# Changing a nanobody against an anti-sigma factor antagonist

The target is an anti-sigma factor antagonist from Acidobacteriota: MSPRREKRNTVALEITLREQGDVTILDLNGRATIGLGNDLLNAKLRQVVDSGAKKLLINLAGMTQIDSSGISSVVRTFVTMERSNGSLKLLSPLGRVKEVLAVTRLLAAIPTFEDEAKALASFR

The starting nanobody, numbered sequentially like the target, is: QVQLVESGGGLVQAGGSLRLSCAASGSISDFISVGWYRQAPGKQRELVAAIIFEELTKYADSVKGRFTLSRDNAKNTVYLQMNSLKPEDTAVYYCNVANYGEYWGQGTQVTVSS

Backbone model:
């Protein structure tokens, strides 16, 4: 039986973790859609919460697509962090991602910034 | 496609209460957000309240503590309990559900007399 050729590692979403002072920054690049991208996003968000991070900034500037599962992961993480006296904030949603987050009211409910320096200052 | 039908609007004295209902023709549990907007004469449509993924509820500052948004997924219905109504709450209230697109009802008039 021939294996399927499409088992190569094709990353739909890359997540880079940065730290600036006590703020954890996740840079999301690519797509958070059903499948591997959403699994990676959910796993990383869970790891950040379980590590005890209190200040989380999610950089959406490189995200080209997010579906309902990805949005749900962000919302659950926001609620969890608020309950533990932490904060989750968004940075630079663009294009289609910005549209869906606006229509679903996340941009009204979760603090969102267009400038990283301003976002970081808001945690102080 | 989903269709939304609002009910429960009407004329009420200041300090009174109304409960708005929004019946959906399909499942509302598939939408990222469900909620209510309003538009007063000469003003832009504004968010009143929304539930996002059943986890997060956002209220406009002007209605916090007076309005309560809820949903019943089994009945595909969204509710807005409006207490301590003020004349400035007078508006057409619109039900909204959203994911990648959004759907609106026709609106129901709420008029609060002093």
């Amino acid at each position: 039986m021939s294996p399927r050729r499409e088992k190569r590692n094709t990353v739909a979403l890359e997540i880079t973790l940065r730290e600036q002072g006590d703020v954890t920054i996740l840079d999301l690049n690519g797509r958070a859609t059903i499948g591997l991208g959403n699994d990676l996003l959910n796993a990383k968000l869970r790891q950040v919460v379980d590590s005890g991070a209190k200040k989380l900034l999610i950089n959406l500037a490189g995200m080209t697509q997010i579906d309902s599962s990805g949005i749900s992961s962000v919302v659950r993480t926001f609620v969890t962090m608020e309950r533990s006296n932490g904060s989750l904030k968004l940075l630079s949603p663009l294009g289609r991602v910005k549209e869906v987050l606006a229509v679903t009211r996340l941009l009204a409910a979760i603090p969102t910034f267009e400038d990283e320096a301003k976002a970081l200052a808001s945690f102080r | 496609q989903v269709q939304l039908v609002e009910s429960g609007g009407g004329l009420v004295q200041a300090g009174g209460s109304l409960r708005l209902s929004c019946a959906a023709s399909g499942s509302i549990s598939d939408f990222i957000s469900v909620g209510w907007y309003r538009q007063a004469p000469g003003k832009q449509r504004e968010l009143v309240a929304a539930i996002i993924f059943e986890e997060l509820t956002k209220y406009a500052d002007s209605v916090k503590g007076r309005f309560t948004l809820s949903r019943d997924n089994a009945k595909n219905t969204v509710y807005l309990q409006m207490n301590s109504l003020k004349p400035e709450d007078t508006a057409v209230y619109y039900c909204n559900v959203a994911n990648y697109g959004e759907y609106w009802g026709q609106g129901t008039q709420v008029t609060v007399s002093s």

All structures and binding effects here are computed estimates that only experiments could confirm.

## Round 1: L56M

The binder's L56, in CDR2, packs against target F78 and A109. After L56M, how well does the nanobody bind?

Probably less well. The variant has no reliable modelled placement on the target. Methionine is also hydrophobic, but its flexible, unbranched chain may fit this patch less snugly. The starting nanobody remains the working design, the best so far, which each round modifies and is compared with.

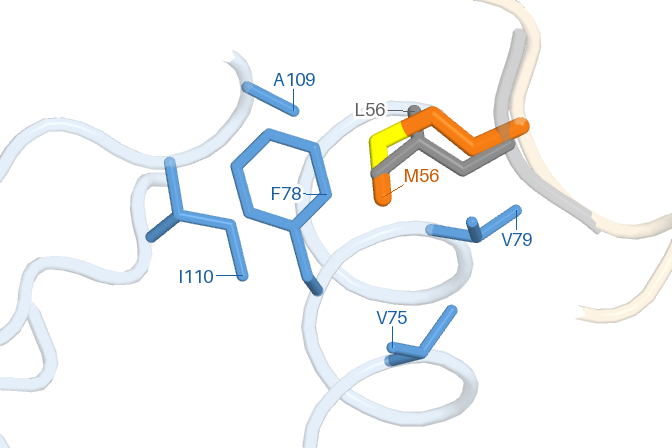
L56M near target V75, F78, V79 and A109, with the old side chain gray, the new one orange and target residues blue. Only one of the repeated predictions is pictured each time, with dashes for its possible hydrogen bonds; the text follows the consensus of the predictions, so the two can differ.

## Round 2: A98I/N99E

In the binder's CDR3, A98 rests against target V103, while N99 only grazes target V103 and T104. What does A98I/N99E do to binding?

Binding is predicted to weaken, and the arrangement of the complex becomes uncertain. Isoleucine may crowd a space suited to alanine, or the new negative charge may be unwelcome; the pair cannot separate these possibilities.

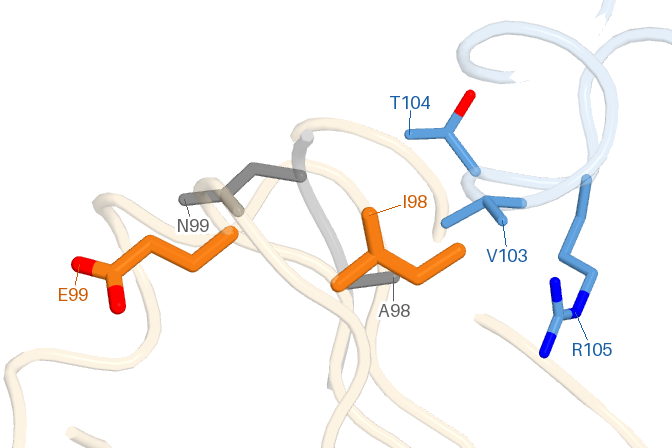
A98I/N99E laid onto the earlier design's pose, beside target V103, T104 and R105.

## Round 3: I52T

The binder's I52, in CDR2, lies against target R105 and L106. Does I52T weaken or strengthen the association?

The prediction is that it weakens it, leaving no dependable binding geometry. Threonine is smaller and more polar, so it probably covers less of the target's leucine and the hydrocarbon stem of its arginine.

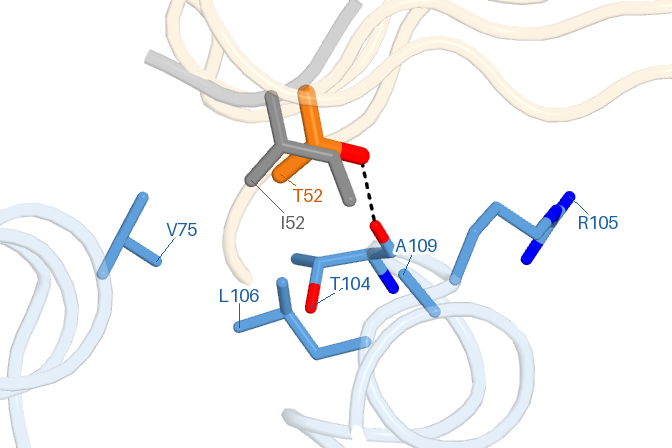
I52T beside target R105 and L106.

## Round 4: I32H/F53L

The binder's I32, in CDR1, contacts target S68, I71 and T104, and its F53, in CDR2, contacts target S68, I71 and S72. Should I32H/F53L be carried forward?

No; it seems to undermine predicted binding, and the new contacts are uncertain. Both replacements could reduce hydrophobic cover over target I71, one by adding polarity and the other by removing a ring, but either might be responsible.

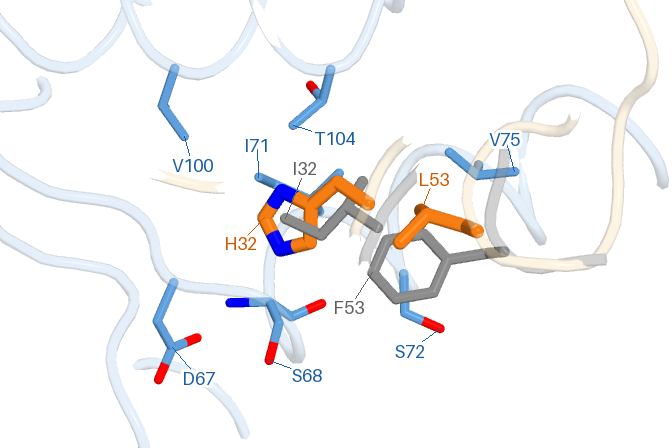
I32H/F53L laid onto the earlier design's pose, near target S68, I71, S72 and T104.

## Round 5: I52L/F53W

These CDR2 neighbours meet different target patches: I52 touches R105 and L106, and F53 touches S68, I71 and S72. Would I52L/F53W strengthen the binder's grip?

No, the predicted grip is weaker, with no convincing placement. Both side chains stay hydrophobic, which suggests that shape matters too, although the shifted branch at 52 and the larger ring at 53 cannot be judged separately.

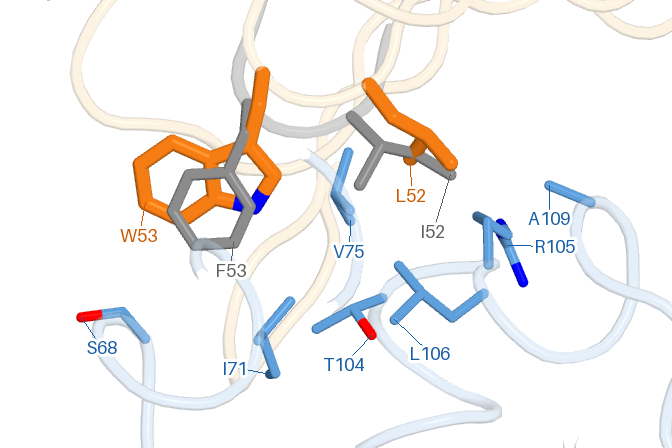
I52L/F53W near target S68, I71, R105 and L106.

## Round 6: Y100N/E102R

In CDR3, the binder's Y100 hydrogen-bonds to the backbone of target I66 and leans on target V100. Its E102 forms a salt bridge with target R105. How well does the Y100N/E102R variant bind?

Probably less well than the working design, and its position on the target is unresolved. Asparagine lacks tyrosine's reach and packing surface, while arginine puts a positive charge near target R105. Either could explain the decline.

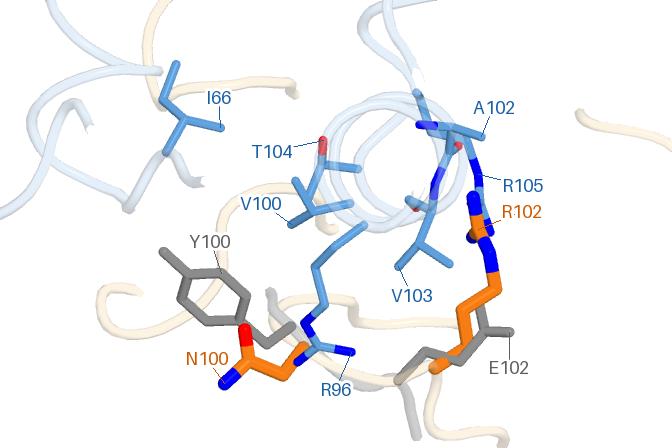
Y100N/E102R laid onto the earlier design's pose, near target I66, V100 and R105.

## Round 7: E55I

The binder's E55, in CDR2, packs against target V75 and R76. What consequence does E55I have for binding?

Predicted binding becomes stronger, and E55I enters the working design. I55 touches the same target residues. Glutamate had no modelled salt bridge with target R76, so a hydrophobic side chain plausibly makes better use of the valine and the arginine's stem.

Elsewhere, the hydrogen bond from binder Y100 moves from the backbone of target I66 to that of S68, and binder K58 loses its bond to the backbone of target A108.

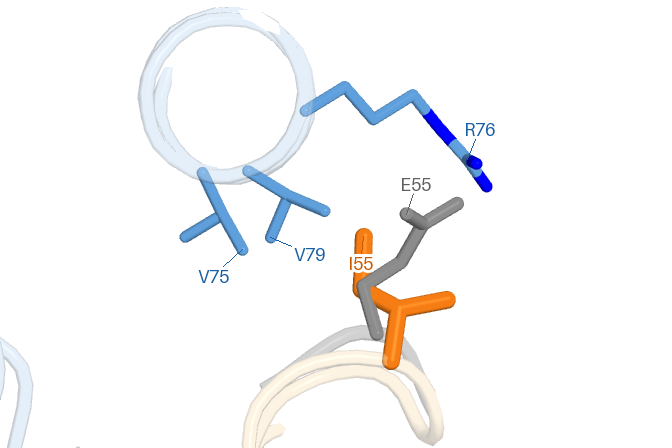
E55I beside target V75, R76 and V79.

## Round 8: L56Y/G101P

The binder's L56 now sits against target V75, F78, V79 and A109, while G101, in CDR3, just brushes target V103. Does L56Y/G101P tighten or loosen the association?

It loosens it greatly in the prediction, and no trustworthy complex emerges. Tyrosine may be too bulky or polar for leucine's hydrophobic site, and proline may restrict the CDR3 backbone. Their effects are not separated.

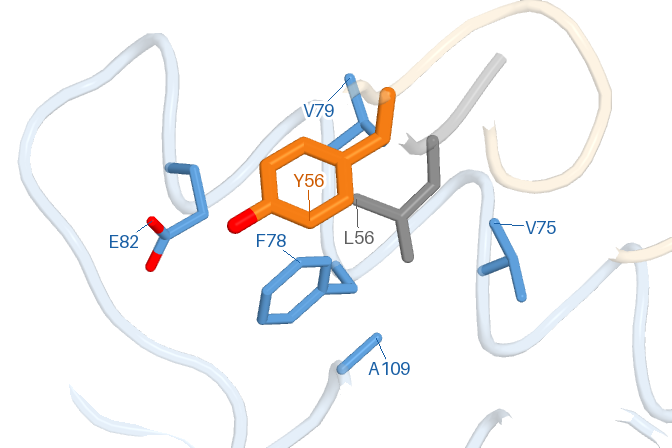
L56Y near target V75, F78, V79 and A109.

## Round 9: I52P/G101S

The binder's I52 still contacts target R105 and L106, and G101 lies at the fringe of target V103. Does I52P/G101S belong in the working design?

No; expected binding falls sharply, and the contacts cannot be read with confidence. Proline could disturb CDR2 and reduce its packing, while serine removes some of glycine's backbone freedom. This round alone cannot assign the loss.

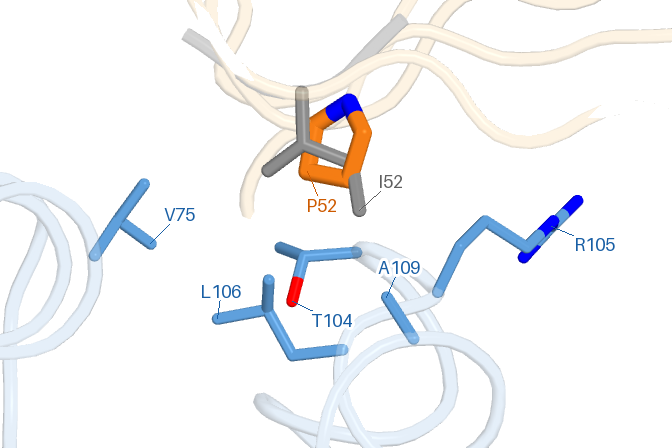
I52P beside target T104, R105 and L106.

## Round 10: I52M/A98F

The binder's I52 meets target R105 and L106, and its A98 meets target V103. Would I52M/A98F give a firmer hold?

No, the modelled hold is much weaker, without a settled orientation. Methionine may pack poorly at 52, or phenylalanine may overfill position 98. The latter would fit round 2, but both rounds include another replacement.

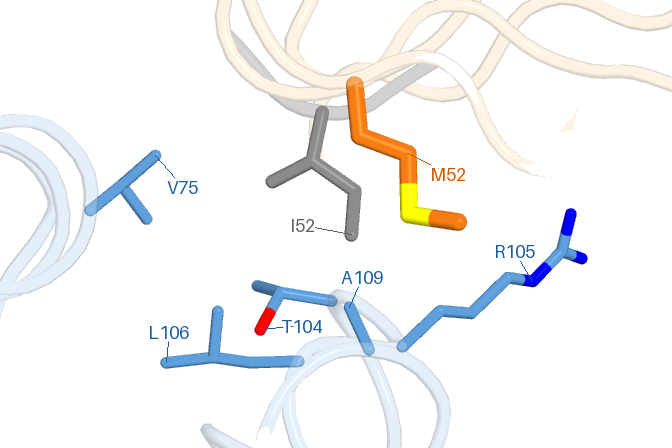
I52M beside target R105, L106 and A109.

## Round 11: I52V

Valine keeps the branching of the binder's I52, which packs against target R105 and L106, but is one carbon shorter. After I52V, how well does the nanobody bind?

Probably less well. V52 only skims target V75, T104, R105 and L106. Since it is still hydrophobic, the likely problem is too little reach to pack firmly.

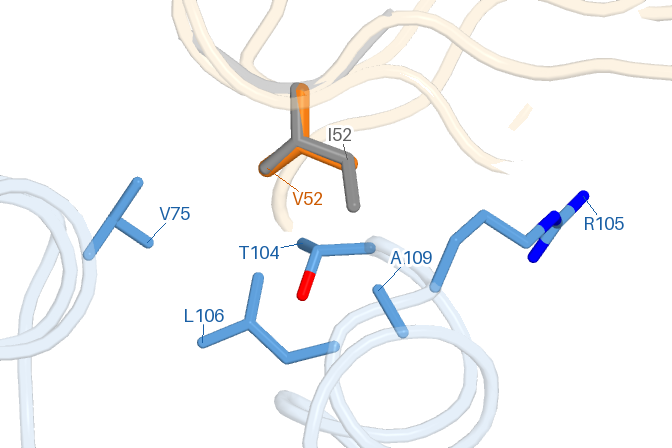
I52V near target V75, T104, R105 and L106.

## Round 12: N96Q

The binder's N96, in CDR3, hydrogen-bonds to target R105. How does N96Q affect binding?

Binding is expected to weaken. Q96 loses the hydrogen bond and makes only glancing contact with target V103 and R105. The amide group is the same, but the extra carbon probably moves it out of position.

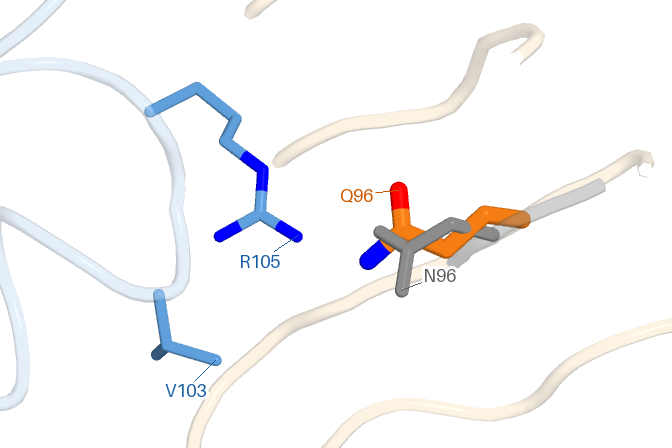
N96Q beside target V103 and R105.

## Round 13: A98M

The binder's A98 presents just a methyl group to target V103. Does A98M weaken or strengthen the association?

It is predicted to weaken it severely, and the binding geometry becomes uncertain. This replacement comes alone, so the loss belongs to position 98. Together with the isoleucine and phenylalanine variants, it suggests there is little room beyond alanine.

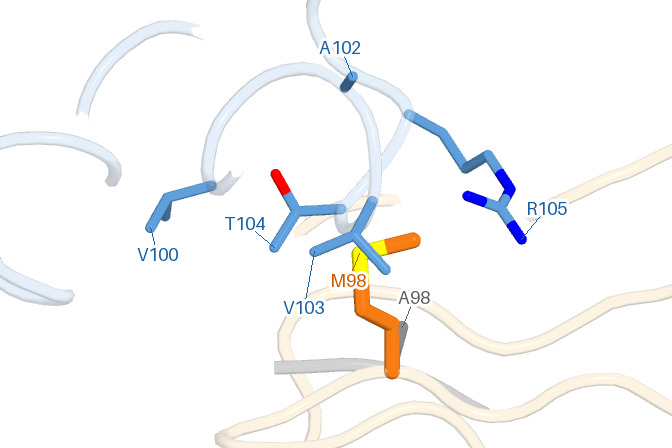
A98M laid onto the earlier design's pose, near target V103, T104 and R105.

## Round 14: I52S/L56M

In CDR2, the binder's I52 covers target R105 and L106, and L56 covers target V75, F78, V79 and A109. Should I52S/L56M be kept?

No; it appears to damage predicted binding badly, leaving no credible placement. L56M was already unfavourable in the starting nanobody, and serine continues the pattern of smaller residues faring poorly at 52. Both may contribute.

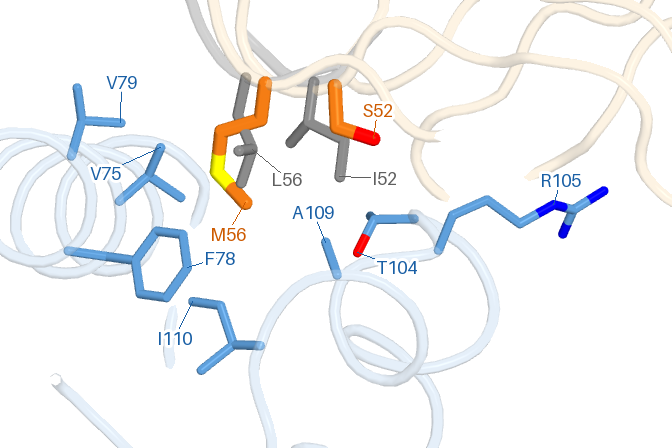
I52S/L56M near target V75, F78, V79, R105 and A109.

## Round 15: I52P

Here proline is the only change, replacing the binder's I52 against target R105 and L106. Would I52P strengthen the grip?

No, the computed grip is far weaker and the complex is poorly defined. Proline offers less reach and lacks a backbone NH, so it may compromise both packing and CDR2 shape. The decline in round 9 therefore need not have involved G101S.

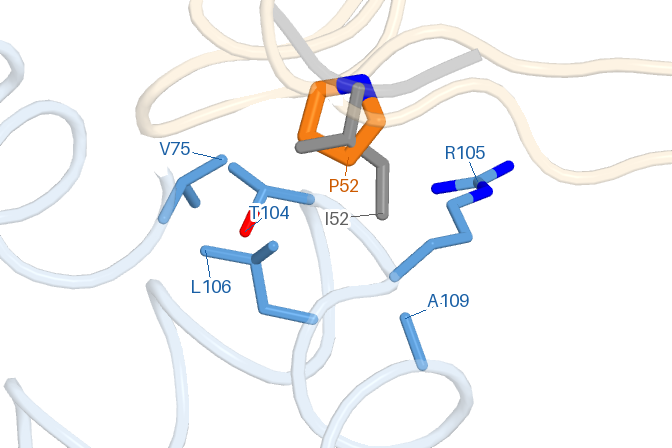
I52P beside target R105, L106 and A109.

## Round 16: S33Y

The binder's S33, in CDR1, sits against target T104. With S33Y, how well does the nanobody bind?

Probably much less well, and where it sits is unclear. Tyrosine retains a hydroxyl but adds a large ring, which likely cannot fit where the binder approaches target T104 so closely.

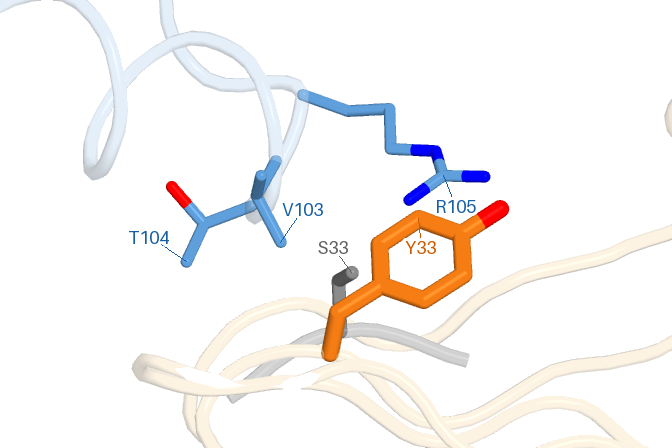
S33Y near target V103, T104 and R105.

## Round 17: I52W

Tryptophan puts a broad aromatic side chain in place of the binder's I52, against target R105 and L106. What consequence does I52W have for binding?

Predicted binding becomes much stronger, and I52W joins E55I in the working design. W52 keeps the packing on target R105 and L106, extends to A109 and hydrogen-bonds to the backbone of T104. Its rigid surface and ring NH probably supply a combination that the other residues tried here lack.

Binder A98 also gains packing on target T104. These gains apparently outweigh the losses: binder Y37 no longer hydrogen-bonds to target R105, binder A50 stops packing on that arginine, and binder L56 stops packing on target A109.

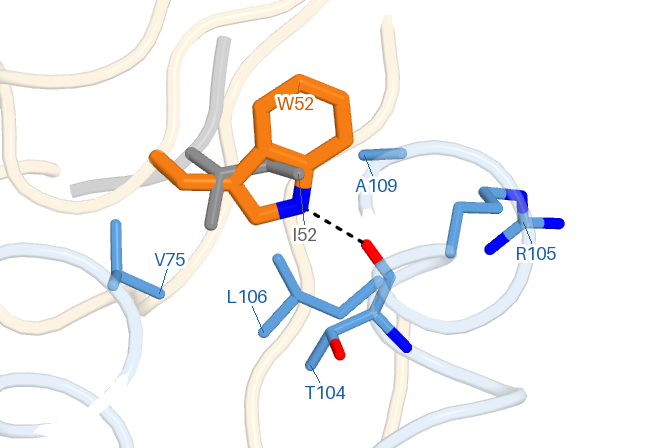
I52W beside target T104, R105, L106 and A109.

## Round 18: N99L/G101T

In CDR3, the binder's N99 lightly touches target V100, V103 and T104, and G101 grazes target V103. Does N99L/G101T weaken or strengthen the association?

The prediction is that it strengthens it, so both replacements are kept. L99 retains the light contacts and also brushes target S68, while T101 still only grazes target V103. Binder S33 loses a hydrogen bond to the backbone of target T104. These contacts do not explain the gain, and neither replacement can be credited alone.

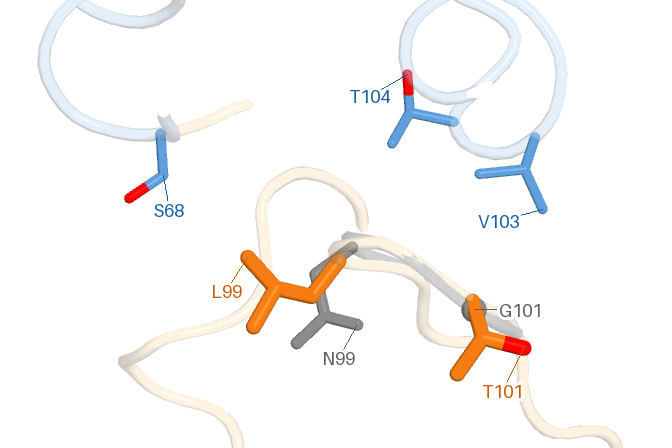
N99L/G101T near target S68, V103 and T104.

## What this target wants from a binder

The best design overall carries I52W/E55I/N99L/G101T, has a confidently modelled interface and is predicted to bind far better than the starting nanobody: QVQLVESGGGLVQAGGSLRLSCAASGSISDFISVGWYRQAPGKQRELVAAIWFEILTKYADSVKGRFTLSRDNAKNTVYLQMNSLKPEDTAVYYCNVALYTEYWGQGTQVTVSS

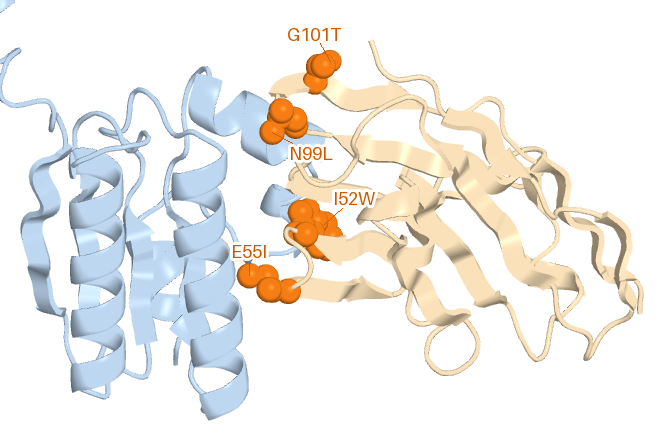
The final complex, with the target pale blue, the binder pale orange and the side chains that differ from the start as orange spheres.

The predictions favor a largely hydrophobic CDR2. Tryptophan at binder position 52 gives the largest gain, packing against target R105, L106 and A109 while hydrogen-bonding to the T104 backbone. Isoleucine is preferred to glutamate at binder position 55, against target V75 and R76, and leucine to methionine at 56, against target V75, F78 and V79. Binder F53 and I32 continue this packing toward target S68, though neither was varied alone.

Around target V103, T104 and R105, the predictions favor small residues at binder positions 33 and 98, and asparagine over glutamine at 96. Binder E102 retains its salt bridge with target R105, and binder Y100 packs against target D67 and V100 while bonding to the S68 backbone. Both seem worth preserving, although they were only changed together. At the edge of the interface, binder L99 and T101 are favored as a pair.

The changes to avoid, on these predictions, are smaller side chains or proline at binder position 52, added bulk at 33 or 98, and probably a positive charge at 102, facing target R105.